The target is the bacterial bleomycin resistance protein.

Target sequence: MHKMVEVIIPILSCSDFDSSLEYYQNALGFRVDWTHDGSFASVSRDDWTIYLSANPVGEAHGTVWIGVEDIEGLYHELTSSGAHIRGELIDNPWACELHVVDLDGNLLRFGGEPRTGKD

Starting minibinder: SREEEIRELLESERPALLIRPVSKDNAEFFLVDLETGEQIEITLEEFMEIINEFFGEHGAAMRVRVEPEEGEDGREYRSARFLLN

Co-folded model of the target and the binder:
Amino acid sequence: MHKMVEVIIPILSCSDFDSSLEYYQNALGFRVDWTHDGSFASVSRDDWTIYLSANPVGEAHGTVWIGVEDIEGLYHELTSSGAHIRGELIDNPWACELHVVDLDGNLLRFGGEPRTGKD
Amino acid sequence: SREEEIRELLESERPALLIRPVSKDNAEFFLVDLETGEQIEITLEEFMEIINEFFGEHGAAMRVRVEPEEGEDGREYRSARFLLN
């Protein structure tokens, strides 16, 4: 019955854990799966899971790729919820991208189907 | 000593870190040998130190194996094993 699934789960650092947790929930639409000691959490949206850590993680801000089916819908949702969007939707032949930054400078690169696929 | 036990497990054949959520506000952290099943509970601080040493030296995306597990509160959580090969 138990199935072990192989995935990639990034661990991103937060300088203000409570503020970051609220931002992921309310601005980015993640739900909190669990927390530990007010300093570590698992947050999920759809099939994506991210760990947030108040303890330092590596050297620099993380970059995470997140595939989405409805990138335009996500763009309007995140704009409405006050997410920190870098620029506008980016159209490339291979993908439509939406770049969102969290409170610590971690970059969430959302990617969907290209909108200029007539070529 | 406990520090020696941790070091020995890290040098075992198939070391991994394990996060086992037990309730909405609590998780347990372990260092395990996937070959023998031997494990030792570690702190979040020790978990993060090992994570940082592993990624600082390897620079690779971390493979994680997850499975559903019932917490102490009766809810289902995803436990996670970070392979340290």
């Amino acid at each position: 019955m138990h199935k072990m699934v192989e995935v990639i789960i990034p661990i991103l650092s937060c300088s203000d854990f409570d503020s970051s947790l609220e931002y992921y929930q309310n601005a980015l639409g993640f739900r909190v799966d669990w927390t530990h000691d007010g300093s570590f959490a698992s947050v999920s949206r759809d099939d994506w899971t991210i760990y947030l850590s108040a303890n330092p993680v590596g050297e620099a801000h993380g970059t995470v790729w997140i595939g989405v089916e409805d990138i335009e819908g996500l763009y309007h949702e995140l704009t409405s919820s006050g997410a920190h969007i870098r620029g506008e939707l980016i159209d490339n032949p291979w993908a439509c991208e939406l770049h969102v930054v969290d409170l610590d400078g971690n970059l969430l690169r959302f990617g969907g189907e290209p909108r200029t696929g007539k070529d | 000593s406990r520090e020696e036990e941790i070091r020995e497990l890290l040098e075992s054949e198939r070391p991994a870190l394990l996060i086992r959520p037990v309730s909405k506000d609590n998780a347990e952290f372990f260092l395990v040998d996937l070959e023998t099943g031997e494990q030792i509970e570690i702190t979040l601080e020790e978990f993060m130190e090992i994570i940082n040493e592993f990624f600082g030296e390897h620079g690779a995306a971390m493979r994680v194996r997850v499975e559903p597990e019932e917490g102490e509160d009766g809810r289902e959580y995803r436990s996670a094993r970070f392979l340290l090969n």

All structures and binding effects described here were computed, not measured.

## Candidate 1

With E45N+Y77L+A80L, the modelled interface deteriorated sharply, leaving no reliable binding pose. Binder Y77 had rested against target W34, while E45 and A80 only grazed target N55 and Y51, respectively. Losing an aromatic partner for W34 or crowding Y51 could have hurt, but the swaps could not be separated.

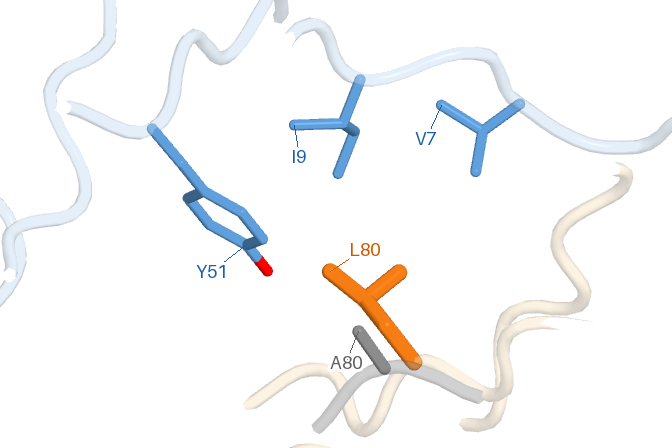
Binder A80L beside target V7, I9 and Y51, with the old side chain gray, the new one orange and target residues blue. Only one of the repeated predictions is pictured each time, with dashes for its possible hydrogen bonds; a bond that most other predictions lack is treated as absent in the text.

## Candidate 2

I19S+L44N+A61G made the modelled interface deteriorate severely, and its placement became uncertain. Binder I19, on strand 1, had nestled among target W34, F40 and Y51, and L44, on helix 2, had met target H36 and F40. Polar replacements probably covered this aromatic surface poorly. The binder's loop residue A61 had only brushed target I8.

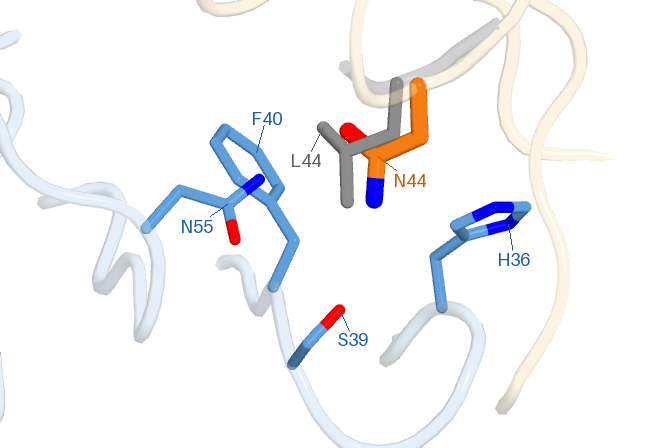
Binder L44N, overlaid on the parent's pose, with target H36, S39, F40 and N55.

## Candidate 3

The modelled interface deteriorated greatly under I19L+N26M+F82R. No dependable pose remained to show new contacts. Besides reshaping binder I19, the swaps removed the amide of N26, which had hydrogen-bonded to target H36, and put a charge where F82 had lain against target I11 and Y51. Burying arginine there would plausibly be costly.

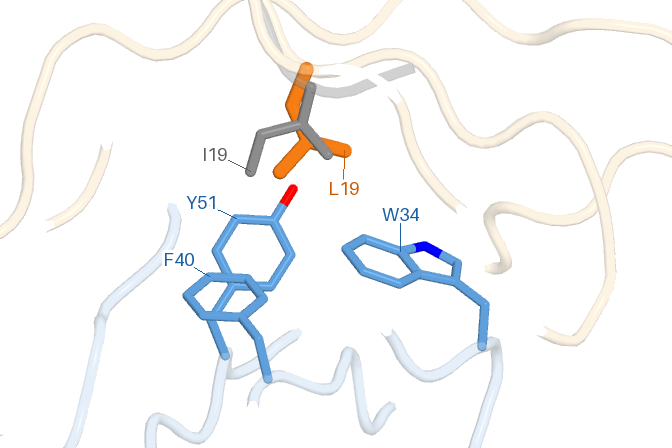
Binder I19L with target W34, F40 and Y51.

## Candidate 4

L44S+E45I+F82Y brought a large deterioration of the modelled interface, with no convincing docked arrangement. Serine offered much less nonpolar surface than binder L44 had presented to target H36 and F40. Tyrosine added a hydroxyl to the ring that had met target I11 and Y51. Either might have mattered, as might the swap at peripheral binder position 45.

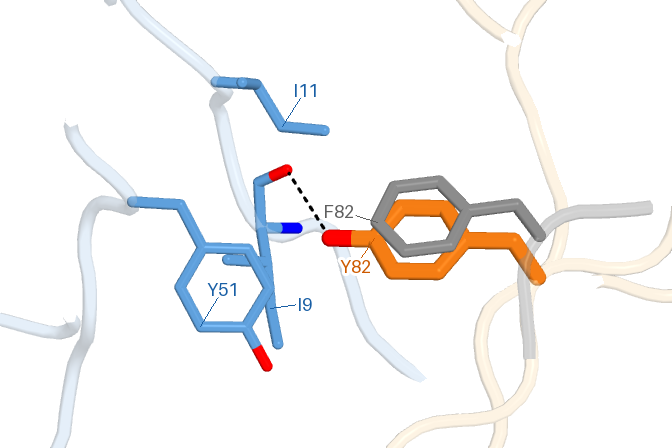
Binder F82Y with target I9, I11 and Y51.

## Candidate 5

For K24L+Y77W, the modelled interface deteriorated steeply. Yet binder L24 kept the backbone hydrogen bond to target T35, and W77 still met target W34. Elsewhere, binder V66 lost its side-chain contact with target V5. These modest changes did not explain the size of the drop.

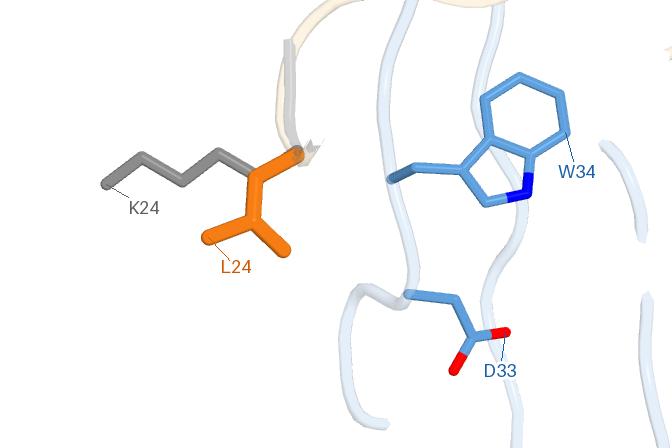
Binder K24L with target D33 and W34.

## Candidate 6

After P21L+L44V, the modelled interface deteriorated badly and could not be placed reliably. Binder P21 had sat against target W34, and leucine replaced its compact, rigid ring with a flexible chain. Valine shortened binder position 44 beside target H36 and F40. Both swaps stayed hydrophobic, suggesting that shape mattered too.

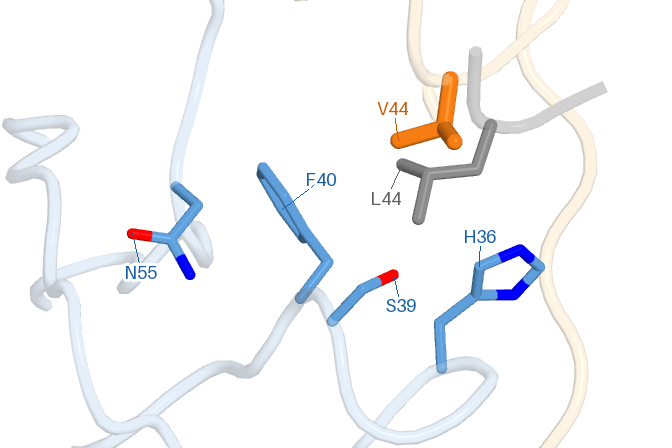
Binder L44V with target H36, S39, F40 and N55.

## Candidate 7

I19L+N52R+R65I caused the modelled interface to deteriorate. Binder L19 still reached target W34, F40 and Y51, and I65 still met target M4. Binder N52 had hydrogen-bonded to the backbone of target P56 and G58, whereas arginine kept the P56 bond and V57 contact but missed G58. A short amide may fit that loop better. Binder R63 also stopped lying against target E6.

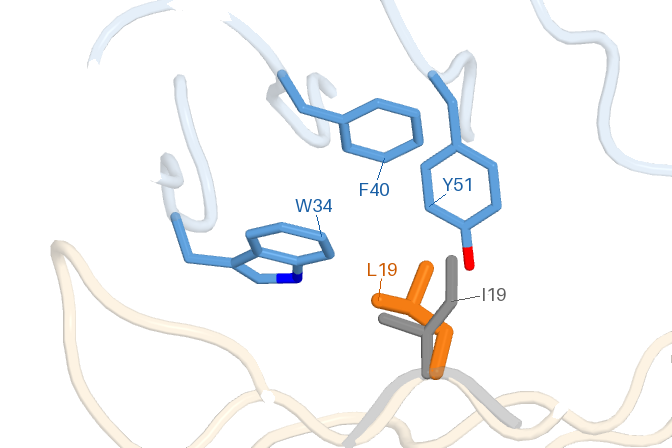
Binder I19L with target W34, F40 and Y51.

## Candidate 8

A major deterioration of the modelled interface followed P21A+K24I+L44A, and no trustworthy pose emerged. The alanines trimmed binder side chains that had covered target W34, H36 and F40, perhaps leaving those rings exposed. Binder K24 had bonded to target T35 through its backbone, so the effect of isoleucine was harder to judge.

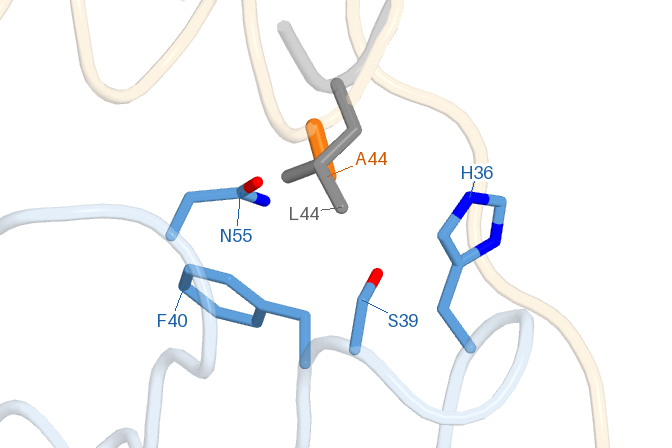
Binder L44A with target H36, S39, F40 and N55.

## Candidate 9

With N26G+A60S+V64A, the modelled interface improved, and this candidate became the parent. Binder loop position 60, previously without a steady partner, formed a backbone hydrogen bond with target I11. Binder G26 gave up the bond to target H36 but kept backbone pairing with T35. On strand 4, A64 likewise kept its backbone bond to target V7 and its contact with I9, losing side-chain contact with V7.

Binder F82 gained contact with target I9, while R63 and E67 lost close packing with target E6 and M4, respectively. Smaller side chains may have let the backbones settle together, though no swap could be credited individually.

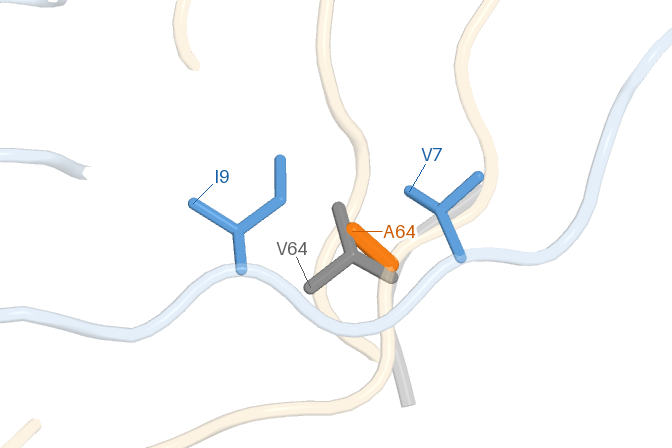
Binder V64A with target V7 and I9.

## Candidate 10

The modelled interface deteriorated when M62I+R81Y was applied to the new parent. Binder loop residue M62 had made a backbone hydrogen bond to target I9 and leaned on I11, but here isoleucine only skimmed target V7 and I8. Binder position 81 remained marginal to target M4. In this combination the loop apparently slipped, which may explain the decline.

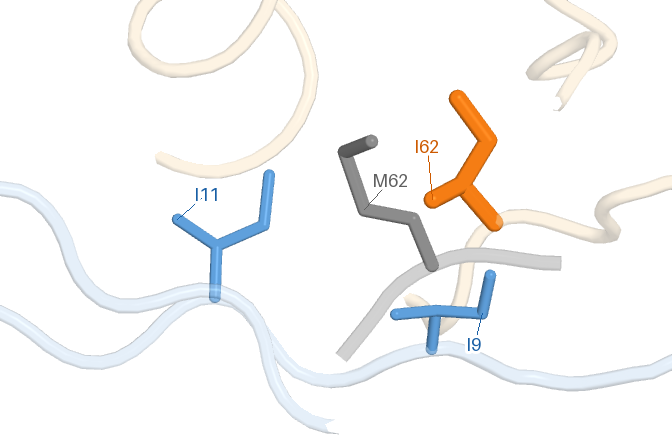
Binder M62I with target I9 and I11.

## Candidate 11

Under P21A+D25Y+R63M, the modelled interface deteriorated heavily. Neutral methionine could not keep the salt bridge from binder R63 to target E6, and only brushed E6, V7 and I8. Binder A21 still met target W34, Y25 stayed peripheral near target T35 and H36, and E67 regained contact with target M4. The lost charge pair was a plausible cause, though not an isolated one.

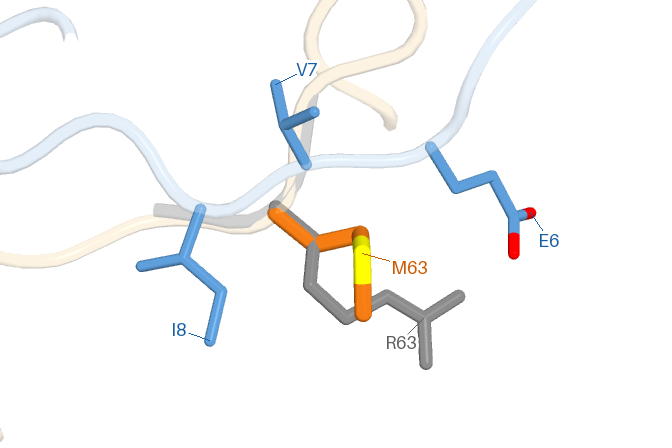
Binder R63M with target E6, V7 and I8.

## Candidate 12

R78K+R81Y led the modelled interface to deteriorate. Binder R78, on strand 5, had hydrogen-bonded to target T49, which lysine hardly reached. Binder Y81 lost even the faint contact with target M4. Lysine preserved the charge, so arginine's reach and hydrogen-bonding geometry may have mattered, although R81Y could also have contributed.

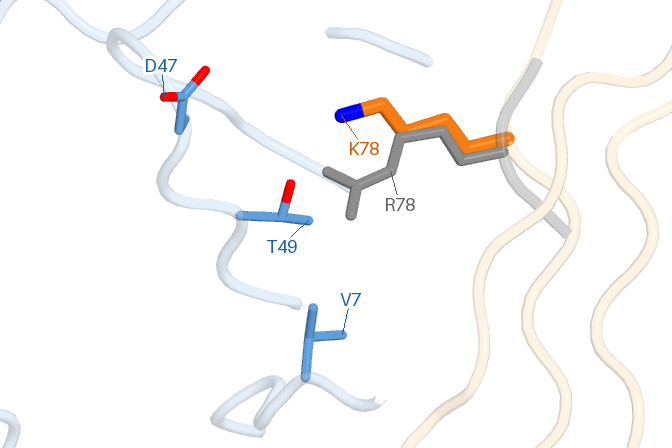
Binder R78K with target V7, D47 and T49.

## Candidate 13

The modelled interface showed a large deterioration with G59L+E67W. Binder G59 had lacked a steady partner, and leucine merely grazed target I11. Binder W67 lost glutamate's light contact with target K3 and M4. Elsewhere, binder M48 left target S53, while R63 settled against target E6. The added bulk bought little contact and may have disturbed the fit.

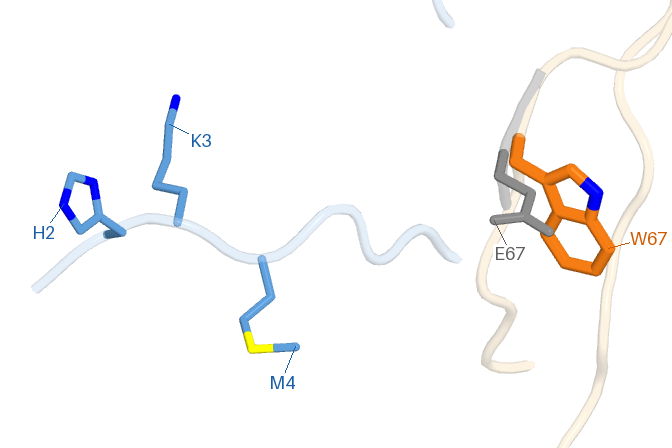
Binder E67W with target H2, K3 and M4.

## Candidate 14

Given L44V+A61I, the modelled interface deteriorated drastically. Binder V44 still touched target H36 and F40, and I61 made firmer contact with target I8 than alanine had. The contacts therefore offered no clear explanation, although valine's shorter reach and weaker helix preference were possible factors.

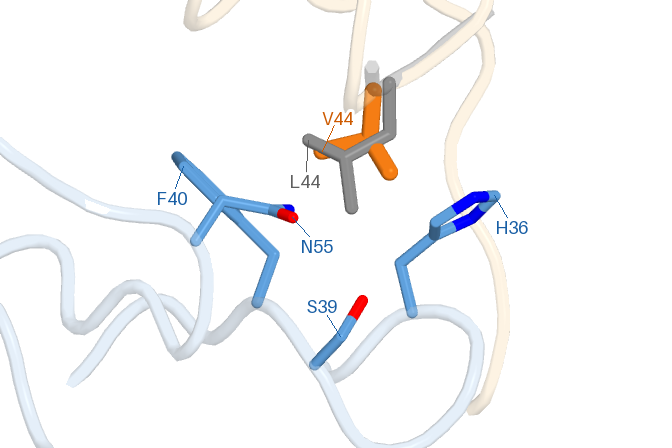
Binder L44V with target H36, S39, F40 and N55.

## Candidate 15

With G59A+M62I, the modelled interface improved, making this the parent. Binder position 59, previously unengaged, formed a backbone hydrogen bond to target I11, and S60 gained a bond to the backbone of target T63. Binder I62 kept methionine's backbone bond to target I9 and its contact with I11.

M62I had lost those contacts alongside R81Y, so its effect seemed to depend on context. Alanine may have steadied the loop without leucine's bulk, but neither swap was tested alone.

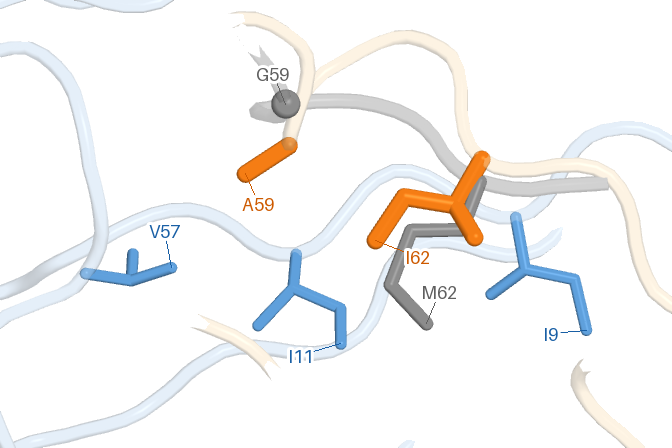
Binder M62I+G59A with target I9, I11 and V57.

## Candidate 16

G26L+A27E+L44Q produced a severe deterioration of the modelled interface, without a credible pose. Binder G26 had paired with the backbone of target T35, while A27 lay against target W34 and bonded through its backbone to H36. Added bulk and charge may have disrupted that close approach, while glutamine made binder position 44 polar beside target F40.

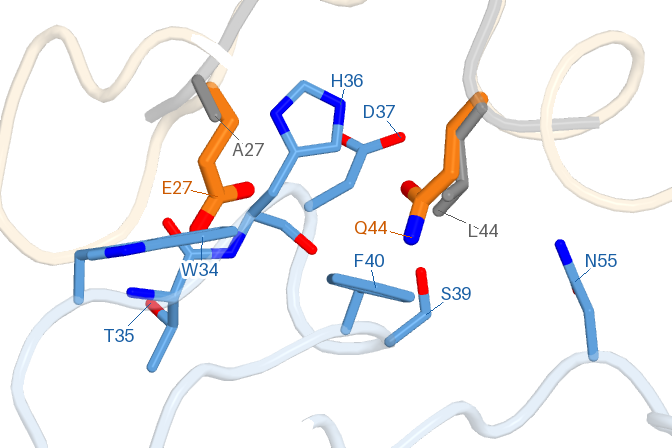
Binder A27E+L44Q, overlaid on the parent's pose, with target W34, T35, H36, D37, S39, F40 and N55.

## What the predictions favor

The best design was candidate 15, carrying N26G+G59A+A60S+M62I+V64A, and its interface was predicted with confidence.

Final sequence: SREEEIRELLESERPALLIRPVSKDGAEFFLVDLETGEQIEITLEEFMEIINEFFGEHASAIRARVEPEEGEDGREYRSARFLLN

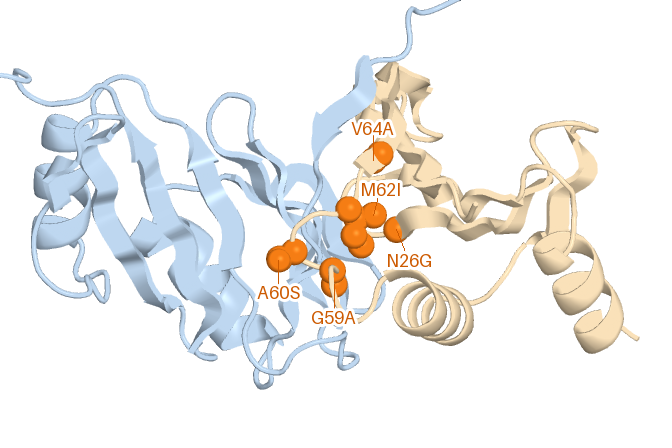
The final complex, with the target pale blue, the binder pale orange and side chains differing from the start as orange spheres.

The predictions favor nonpolar cover for target W34, H36, F40 and Y51, supplied by binder I19, P21, A27, F29, L44, F47, M48, Y77 and F82. Leucine looks safest at 44, since every candidate replacing it deteriorated greatly, though always alongside other swaps.

They also favor backbone pairing, from binder 24 and 26 to target T35, and from binder 59, 62, 64 and 66 to target I11, I9, V7 and V5. Small residues suit binder 26, 59, 60 and 64, with nonpolar side chains at 62 and 66. The polar contacts worth keeping are binder N52 to the backbone of target P56 and G58, R63 and R65 to target E6, and R78 to target T49.

The predictions argue against polar or charged swaps facing the aromatic patch, and against extra bulk at binder 59, 61, 67 or 81, with the caution that this evidence came entirely from combined swaps.